# Editing an antibody Fv against a putative restriction endonuclease domain

Our target is a bacterial putative restriction endonuclease domain-containing protein.

Here is its sequence: MSTPPKTFITPEQYLEHERKAEYKSEYYHGEVFAMSGVSRKHDLIAAQLHLLVGQHLRGKKCRWHTADMRVLVAPSGLYTYPDLSATCEEPQYADAHVDTLINPTLIVEITSPS

And here is our starting Fv, with VH and VL each numbered sequentially: VH: QVQLQQSDAELVKPGASVKISCKASGYTFTDYLIHWAKQKPEQGLEWIGYISPYEGDTKYNEKFKGKATLTADKSSSTAYMQLNSLTSEDSAVYFCKRGDDAHWGQGTTLTVSS VL: DIQMTQSPASLSVSVGETVTITCRASENVRGILAWYQQKQGKSPQLLVYAADSLADGVPSRFSGSGSGTQYSLKINSLQSEDFGSYYCQHKTRRSTTFGGGTRLEIK

Backbone model:
């Protein structure tokens, strides 16, 4: 296992560690960020989001995912877990682990006032 | 050799605006976030926000929204922080740092005095 | 936002002693925690990243440890150049939080 130069982490190093991690984290421009916790209000909104989007997409060639699906948000290079992600094309993945979607058609993040 | 060179100390009057620069060298400017932090005398560090020079994305500490504006100029490899409506509470040393945490600017002292 | 409580706020110790500084987070920070040293009039310098990884050029007498909500910086066999302030830092994509700091004075 290679050590990153100083504190910079490559996407490959992030993915290797993330697959072993007990908790989710995000990667952006060489940095690893902790993810915020989820409030009850956020969770209820997420459930409604999935119901409505799922009803709209049912019967189409689209697949959609919960916040457990890791997504590469190109071209920025952000690796994150959106509240909902969907692809309406053949899914593509970062590597042979088939656990990081790289061609989402839709990404939705529920934000809180901050 | 990575270096973040900040602009010189500023003495300004209340109500004015100031723009502090952070010139990067020795690396690819658009590969890293630039963070900004504030430190008043005998006090701890306070995070202001970051900017991605690659796509211009910013995030701000809520306390500094409306006070600070972060920009970046790719052609000069320089990040900027503008502080508006200055008061004596804005008197502090301001630092930029690269997102890998290992490289900090030298600090820019701002003194707001009537 | 996550709160970072750092203790002690200040400490006077002699050269050669062993010091432990703690940082307690209001929620699990998943090992995404850094430690900085700051000498008076200077910018902070990174000591530890990812809770327990030593930054380049940092003497081996420094070590970081911890998990979940509690983290520590340990300095073995304190040297005269180790006086100054120490800060922990945690970050999410939405915010970066520093601990309140620990001032380390040489007795």
């Amino acid at each position: 296992m290679s050590t990153p130069p100083k504190t910079f982490i490559t996407p490959e190093q992030y993915l290797e560690h993330e697959r072993k991690a007990e908790y989710k984290s995000e990667y952006y421009h060489g940095e690893v960020f902790a993810m915020s916790g989820v409030s009850r209000k956020h969770d209820l909104i997420a459930a409604q989001l999935h119901l409505l989007v799922g009803q709209h997409l049912r019967g189409k060639k689209c697949r959609w995912h919960t916040a457990d699906m890791r997504v590469l948000v190109a071209p920025s290079g952000l690796y994150t877990y959106p509240d909902l992600s969907a692809t309406c094309e053949e899914p593509q993945y970062a590597d042979a682990h088939v656990d990081t979607l790289i061609n989402p058609t839709l990404i939705v993040e529920i934000t809180s006032p901050s | 050799q990575v270096q973040l060179q900040q602009s010189d100390a500023e003495l300004v009057k209340p109500g004015a605006s100031v723009k502090i620069s952070c010139k990067a060298s020795g690396y690819t400017f658009t590969d890293y976030l630039i963070h900004w932090a504030k430190q008043k005398p005998e006090q701890g560090l306070e995070w202001i926000g970051y900017i991605s020079p690659y796509e211009g994305d910013t995030k701000y500490n809520e306390k500094f929204k409306g006070k600070a504006t972060l920009t970046a100029d790719k052609s000069s490899s320089t990040a900027y922080m503008q502080l508006n409506s200055l008061t004596s509470e804005d008197s502090a040393v301001y630092f930029c740092k690269r997102g890998d945490d290992a490289h900090w600017g030298q600090g820019t002292t701002l003194t707001v005095s009537s | 936002d996550i709160q970072m409580t750092q203790s002690p706020a200040s400490l006077s110790v002699s050269v050669g002693e062993t010091v432990t500084i703690t940082c307690r987070a209001s929620e699990n920070v998943r090992g995404i925690l850094a430690w900085y040293q700051q000498k008076q009039g200077k910018s902070p310098q990174l000591l530890v990243y990812a809770a327990d990884s030593l930054a380049d050029g940092v003497p081996s007498r420094f070590s970081g440890s911890g998990s979940g909500t509690q983290y520590s910086l340990k300095i073995n066999s304190l040297q005269s150049e180790d006086f100054g302030s120490y800060y922990c830092q945690h970050k999410t994509r939405r915010s970066t939080t520093f601990g309140g700091g620990t001032r380390l004075e040489i007795k």

Every structure and binding outcome here comes from computational prediction, not from measurement.

## Step 1

We begin with VH T30E + VL N28D, and predicted affinity stays about the same. VH position 30 only grazes target H29, whether as threonine or glutamate. VL N28 hydrogen-bonds to target Y23, and the aspartate lets go, which suggests that this bond is dispensable. The starting design remains the current lead.

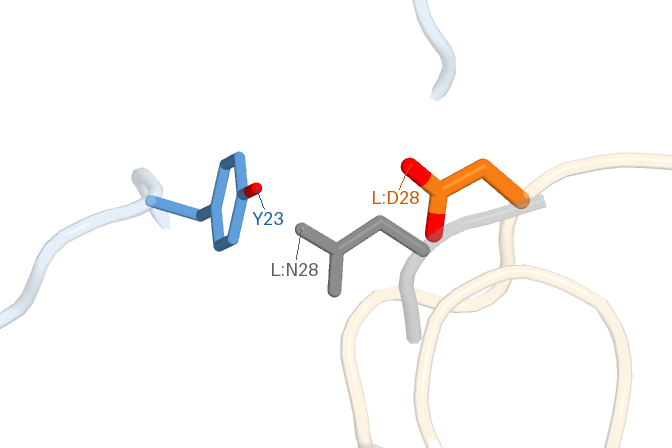
VL N28D beside target Y23, with the old side chain gray, the new one orange and the target blue. The close-ups each come from a single predicted structure, whose polar contacts are dashed; the text follows the consensus of the predictions, so the two can differ.

## Step 2

Next, VH T30Q + VH D31Y is predicted to leave binding essentially unchanged. The glutamine has no lasting contact, and the tyrosine, for all its size, merely brushes target F8 and H29. Both positions seem peripheral, and we keep neither edit.

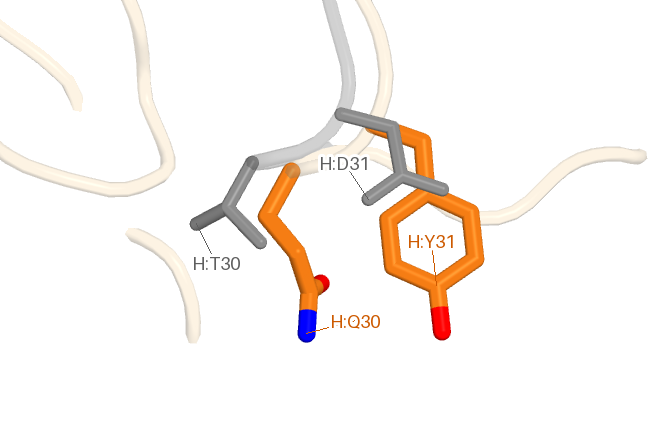
VH T30Q + VH D31Y, with no target residue near enough to draw.

## Step 3

VL R30Y + VL S95G makes little difference to predicted affinity. In CDR-L1, the tyrosine lies against target Y23 as the arginine does, and adds contact with target M35 and a hydrogen bond to the backbone of target G37. VL position 95 stays disengaged. So extra contacts need not bring a gain, and the current lead stands.

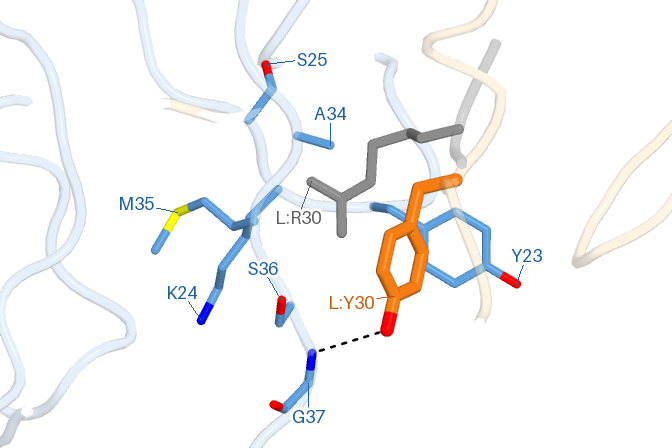
VL R30Y among target Y23, M35, G37 and their neighbors.

## Step 4

Now VH G99N, in CDR-H3, is predicted to weaken binding sharply. The glycine sits just within reach of target E31. With asparagine, the complex cannot be modelled reliably, so we have no new contacts to read. Perhaps a side chain has no room, or the loop needs glycine's backbone freedom. We keep glycine.

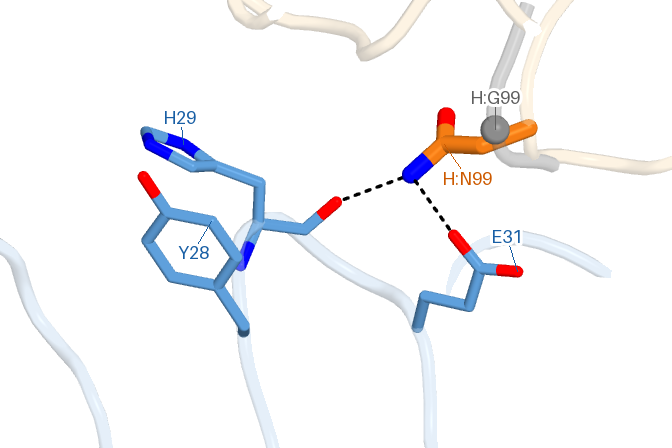
VH G99N with target Y28, H29 and E31.

## Step 5

With VH G99K, predicted affinity decreases steeply. You might expect a lysine to pair with nearby target E31, but no dependable arrangement emerges. Complementary charge apparently cannot make up for losing the glycine, and we discard the edit.

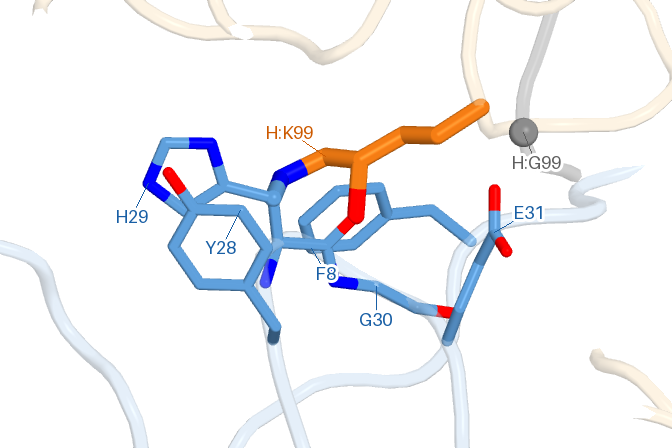
VH G99K with target F8, Y28, H29, G30 and E31.

## Step 6

VH Y32I + VL K91M is predicted to impair binding. The isoleucine still rests on target F8. In CDR-L3, methionine preserves the lysine's contact with target F33 and its backbone hydrogen bond to target A34, but being uncharged, it touches target E31 without a salt bridge. That is a plausible cause, although the edits come together and VH E55 also loses its bond to target H29. Neither edit stays.

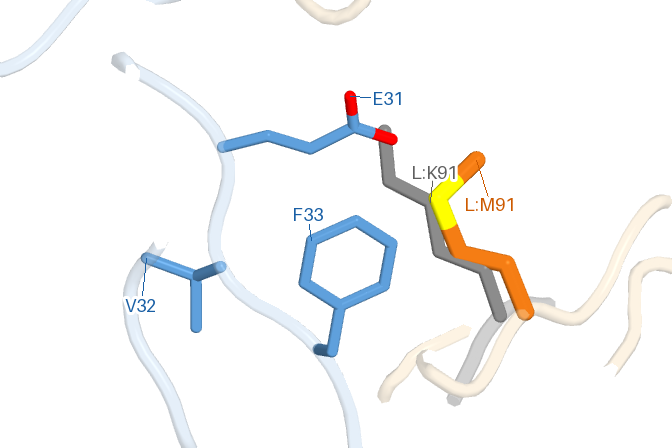
VL K91M with target E31, V32 and F33.

## Step 7

In CDR-H2, VH E55Y brings a large decrease in predicted affinity. The glutamate hydrogen-bonds to target Y28 and H29; with tyrosine, the Fv's placement becomes uncertain. A bulky ring may not fit here, though we have no trustworthy contacts to confirm it. We retain glutamate.

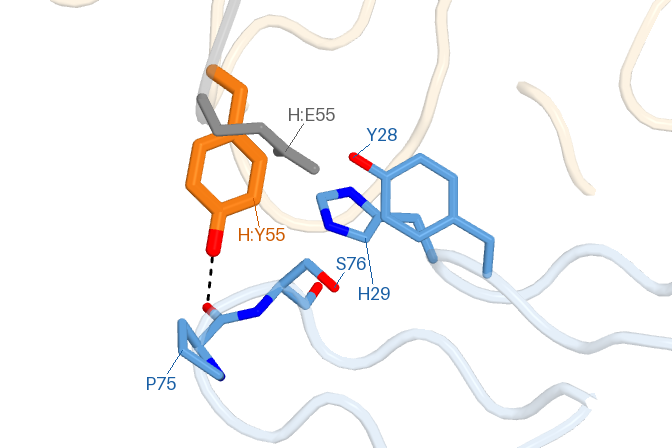
VH E55Y with target Y28, H29, P75 and S76.

## Step 8

VH G99D is predicted to impair binding severely, again leaving no reliable complex. Aspartate could repel target E31, which the glycine skims. But neutral, positive and negative replacements all fare badly, so space or backbone shape is the likelier explanation. Glycine stays.

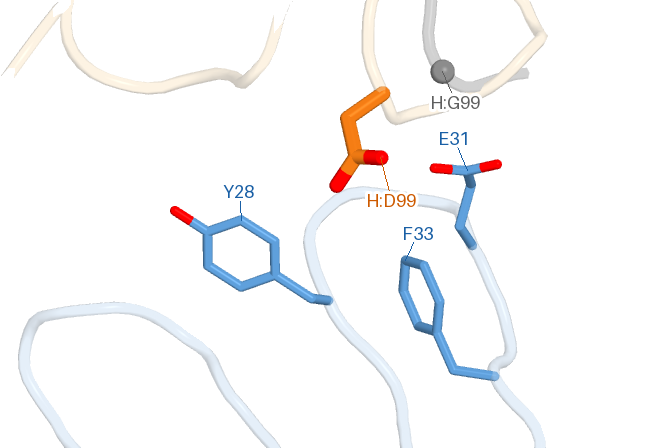
VH G99D with target Y28, E31 and F33.

## Step 9

VL R30E + VL R93N is predicted to strengthen binding. VL E30 keeps the contact with target Y23, adds target A34 and hydrogen-bonds to the backbone of target M35. VL N93 gives up the arginine's salt bridges to target E26 and E109 and its packing against F33 and L78, bonding instead to the target backbone at A34 and S36.

Short polar groups may suit this accessible main chain, and CDR-H2 gains some packing too. We cannot divide the credit, and both edits enter the current lead.

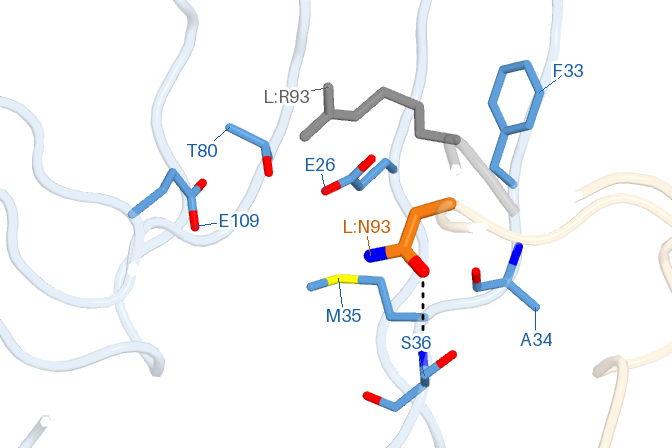
VL R93N with target E26, F33, A34, M35, S36 and E109.

## Step 10

For VH L33I + VH D100E, predicted affinity decreases greatly. The isoleucine meets target Y28, H29 and F33, just as leucine does. The bigger change is in CDR-H3: aspartate hydrogen-bonds to target T7, while the longer glutamate abandons it and lands beside target E31. Trading an anchor for like-charge repulsion probably hurts, though neither edit is tested alone. We drop both.

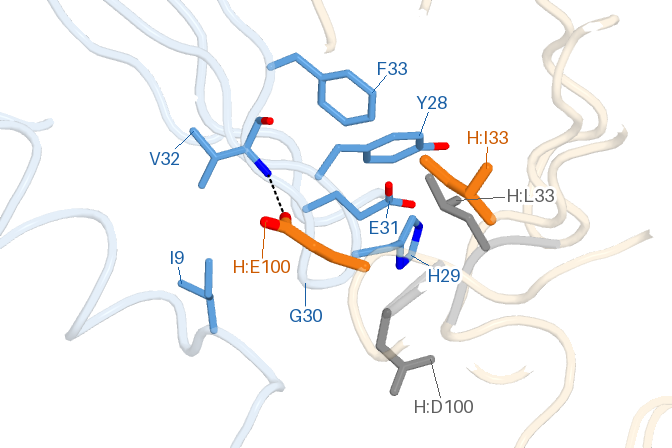
VH L33I + VH D100E with target I9 and Y28 through F33.

## Step 11

VL S53N, in CDR-L2, is predicted to improve binding. Neither serine nor asparagine holds a persistent contact with the target, so the contacts do not explain this result. We carry the edit into the current lead.

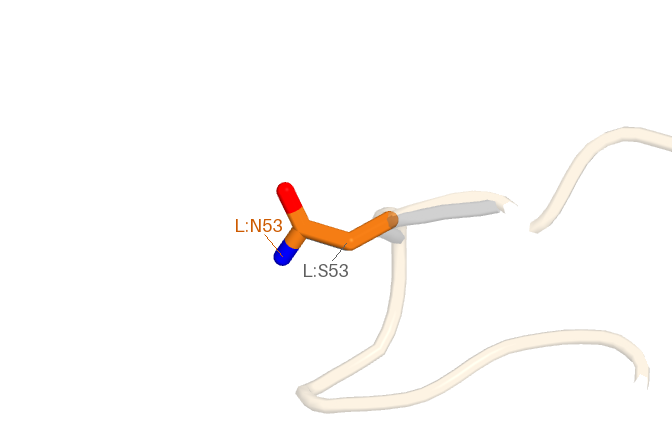
VL S53N, with no target residue near enough to draw.

## Step 12

VH L33F + VH Y54R is predicted to weaken binding drastically. In the current lead, VH L33 nestles against target Y28 and H29, and VH Y54 also leans on that histidine. After the edits, no convincing complex forms. The phenylalanine may crowd this patch, or arginine may be a poor substitute for a ring. We keep neither.

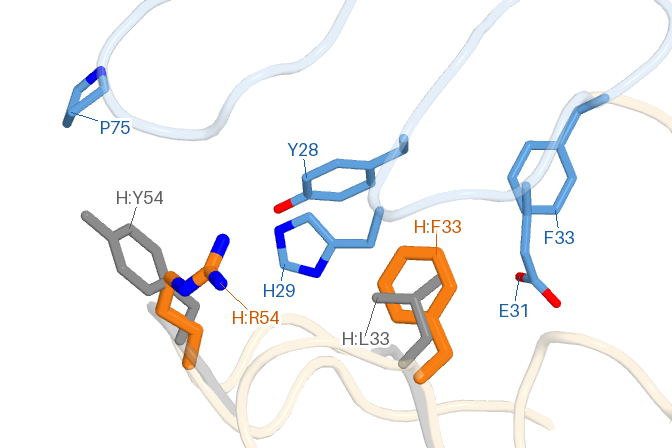
VH L33F + VH Y54R with target Y28, H29, E31, F33 and P75.

## Step 13

With VL K91R, we see a large decrease in predicted affinity. Yet arginine retains the salt bridge to target E31, the packing against F33 and the backbone bond to A34. Nearby, VL N93 loses a hydrogen bond to target E26, but the contacts hardly explain so large a change. The broader charged group may fit less well, and we stay with lysine.

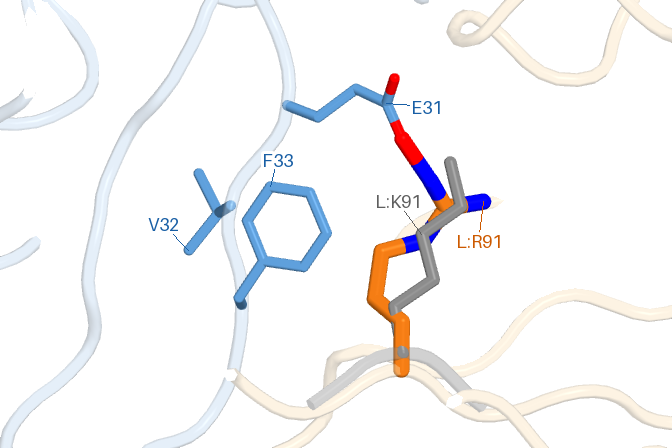
VL K91R with target E31, V32 and F33.

## Step 14

VH E55D leaves predicted affinity roughly level. The shorter acid loses glutamate's hydrogen bonds to target Y28 and H29. Meanwhile VH D57 bonds to target Y28, and VH Y54 settles against target S76, so the neighbors seem to compensate. The current lead keeps glutamate.

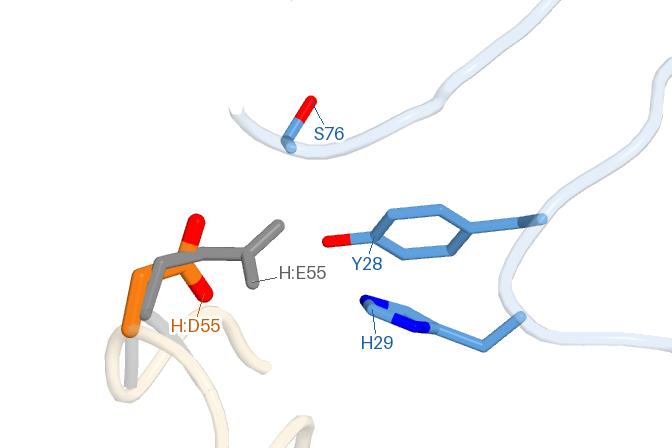
VH E55D with target Y28, H29 and S76.

## Step 15

Combine VH E55D + VL K91N, and binding is predicted to weaken greatly. The Fv docks differently, with VH D55 forming a salt bridge to target R63 and VL N91 lying against target R58. The lysine's hold on target E31, F33 and A34 is gone. Since VH E55D alone changes little, losing the lysine is the likely cause. We set the pair aside.

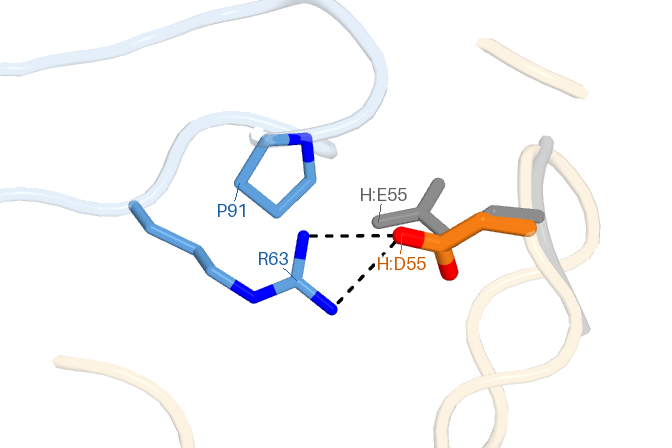
VH E55D with target R63 and P91, the old binder overlaid on the new pose.

## Step 16

VH Y32F + VL T92I has no clear effect on predicted affinity. Phenylalanine keeps the contact with target F8, suggesting that the tyrosine hydroxyl matters little. The isoleucine adds target M35 to threonine's contact with target A34, but CDR-H2 loses some packing against target Y28 and F33. These shifts may cancel, and the current lead is unchanged.

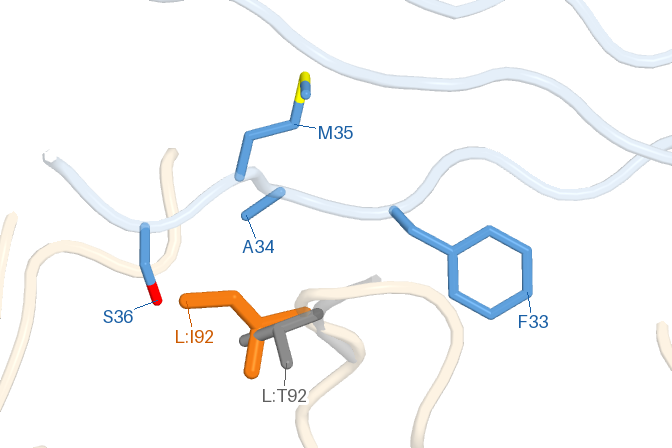
VL T92I with target F33, A34, M35 and S36.

## Step 17

With VL S95M + VL T96I, predicted affinity increases. Neither original residue engages the target steadily; now methionine just skims target F33, and isoleucine stays clear. Elsewhere, VH D57 gains a hydrogen bond to target Y28 and VL E27 to the backbone of target G37, while some CDR-H2 packing is lost. The benefit may be indirect, with greasier side chains settling CDR-L3. Both edits join the current lead.

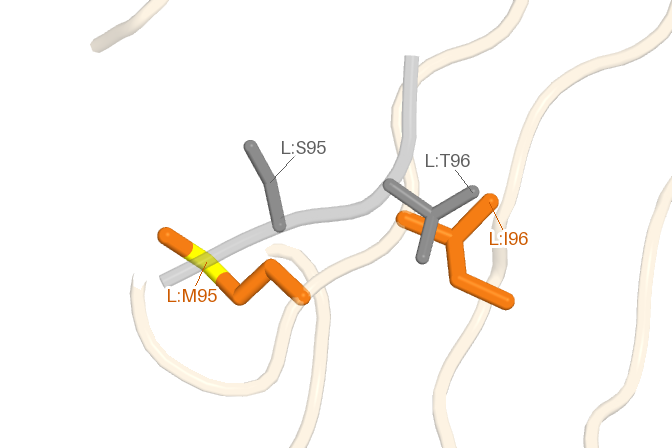
VL S95M + VL T96I, with no target residue near enough to draw.

## Step 18

VH S52E + VL D56N is predicted to impair binding heavily. Like the serine, glutamate hydrogen-bonds to target H29, but it also presses against that residue and target Y28. VH Y54 loses its contact there, and VH E55 its hydrogen bonds. VL position 56 gives up only a faint touch on target K6, so crowding in CDR-H2 is the more plausible cause, though it is not isolated. We take neither edit.

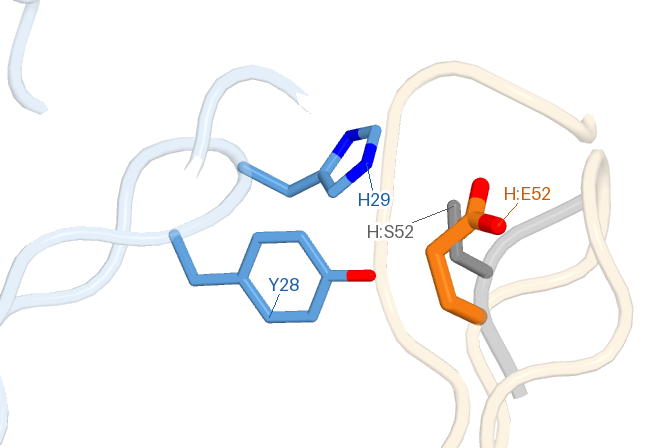
VH S52E with target Y28 and H29.

## What this target wants from a binder

Our best design carries VL R30E + S53N + R93N + S95M + T96I, with VH unchanged, and is predicted to bind far more strongly than the start.

Here is its sequence: VH: QVQLQQSDAELVKPGASVKISCKASGYTFTDYLIHWAKQKPEQGLEWIGYISPYEGDTKYNEKFKGKATLTADKSSSTAYMQLNSLTSEDSAVYFCKRGDDAHWGQGTTLTVSS VL: DIQMTQSPASLSVSVGETVTITCRASENVEGILAWYQQKQGKSPQLLVYAADNLADGVPSRFSGSGSGTQYSLKINSLQSEDFGSYYCQHKTNRMITFGGGTRLEIK

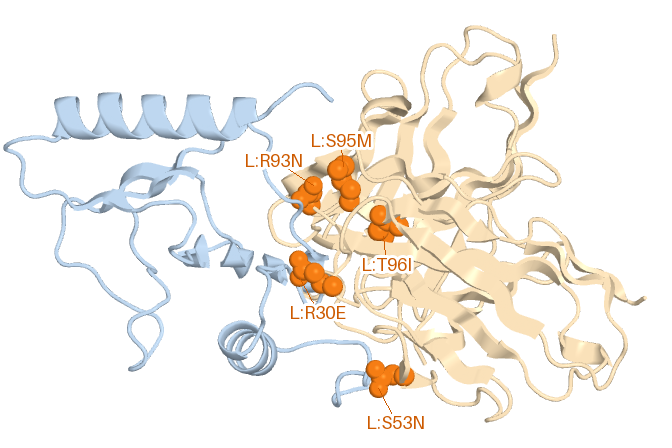
The whole final complex, with the target pale blue, the binder pale orange and side chains that differ from the start as orange spheres.

So what do the predictions favor? At the center, they favor lysine at VL 91, pairing with target E31, lying against F33 and bonding to the backbone of A34. VH H35 also hydrogen-bonds to that glutamate. Around target Y28 and H29, they favor a close-fitting set: leucine at VH 33, a small serine at 52, tyrosine at 54 and an acid of either length at 55. In CDR-H3, they favor glycine at VH 99 and aspartate at 100 to hold target T7, while either tyrosine or phenylalanine at VH 32 covers target F8.

Along target A34 to S36, the predictions favor polar partners for the backbone, here VL E30 and N93 together. In the final model, VL R94 supplies the salt bridge to target E26 and the packing against F33 and L78 that VL R93 provides at the start. Positions with little direct contact count too: asparagine at VL 53, and the hydrophobic pair at VL 95 and 96.

The predictions argue against replacing VH G99 or VL K91, even with arginine for the lysine, and against tyrosine at VH 55. More tentatively, since the evidence comes from paired edits, they favor keeping extra bulk away from target Y28 and H29, and avoiding a longer acid that reaches toward target E31.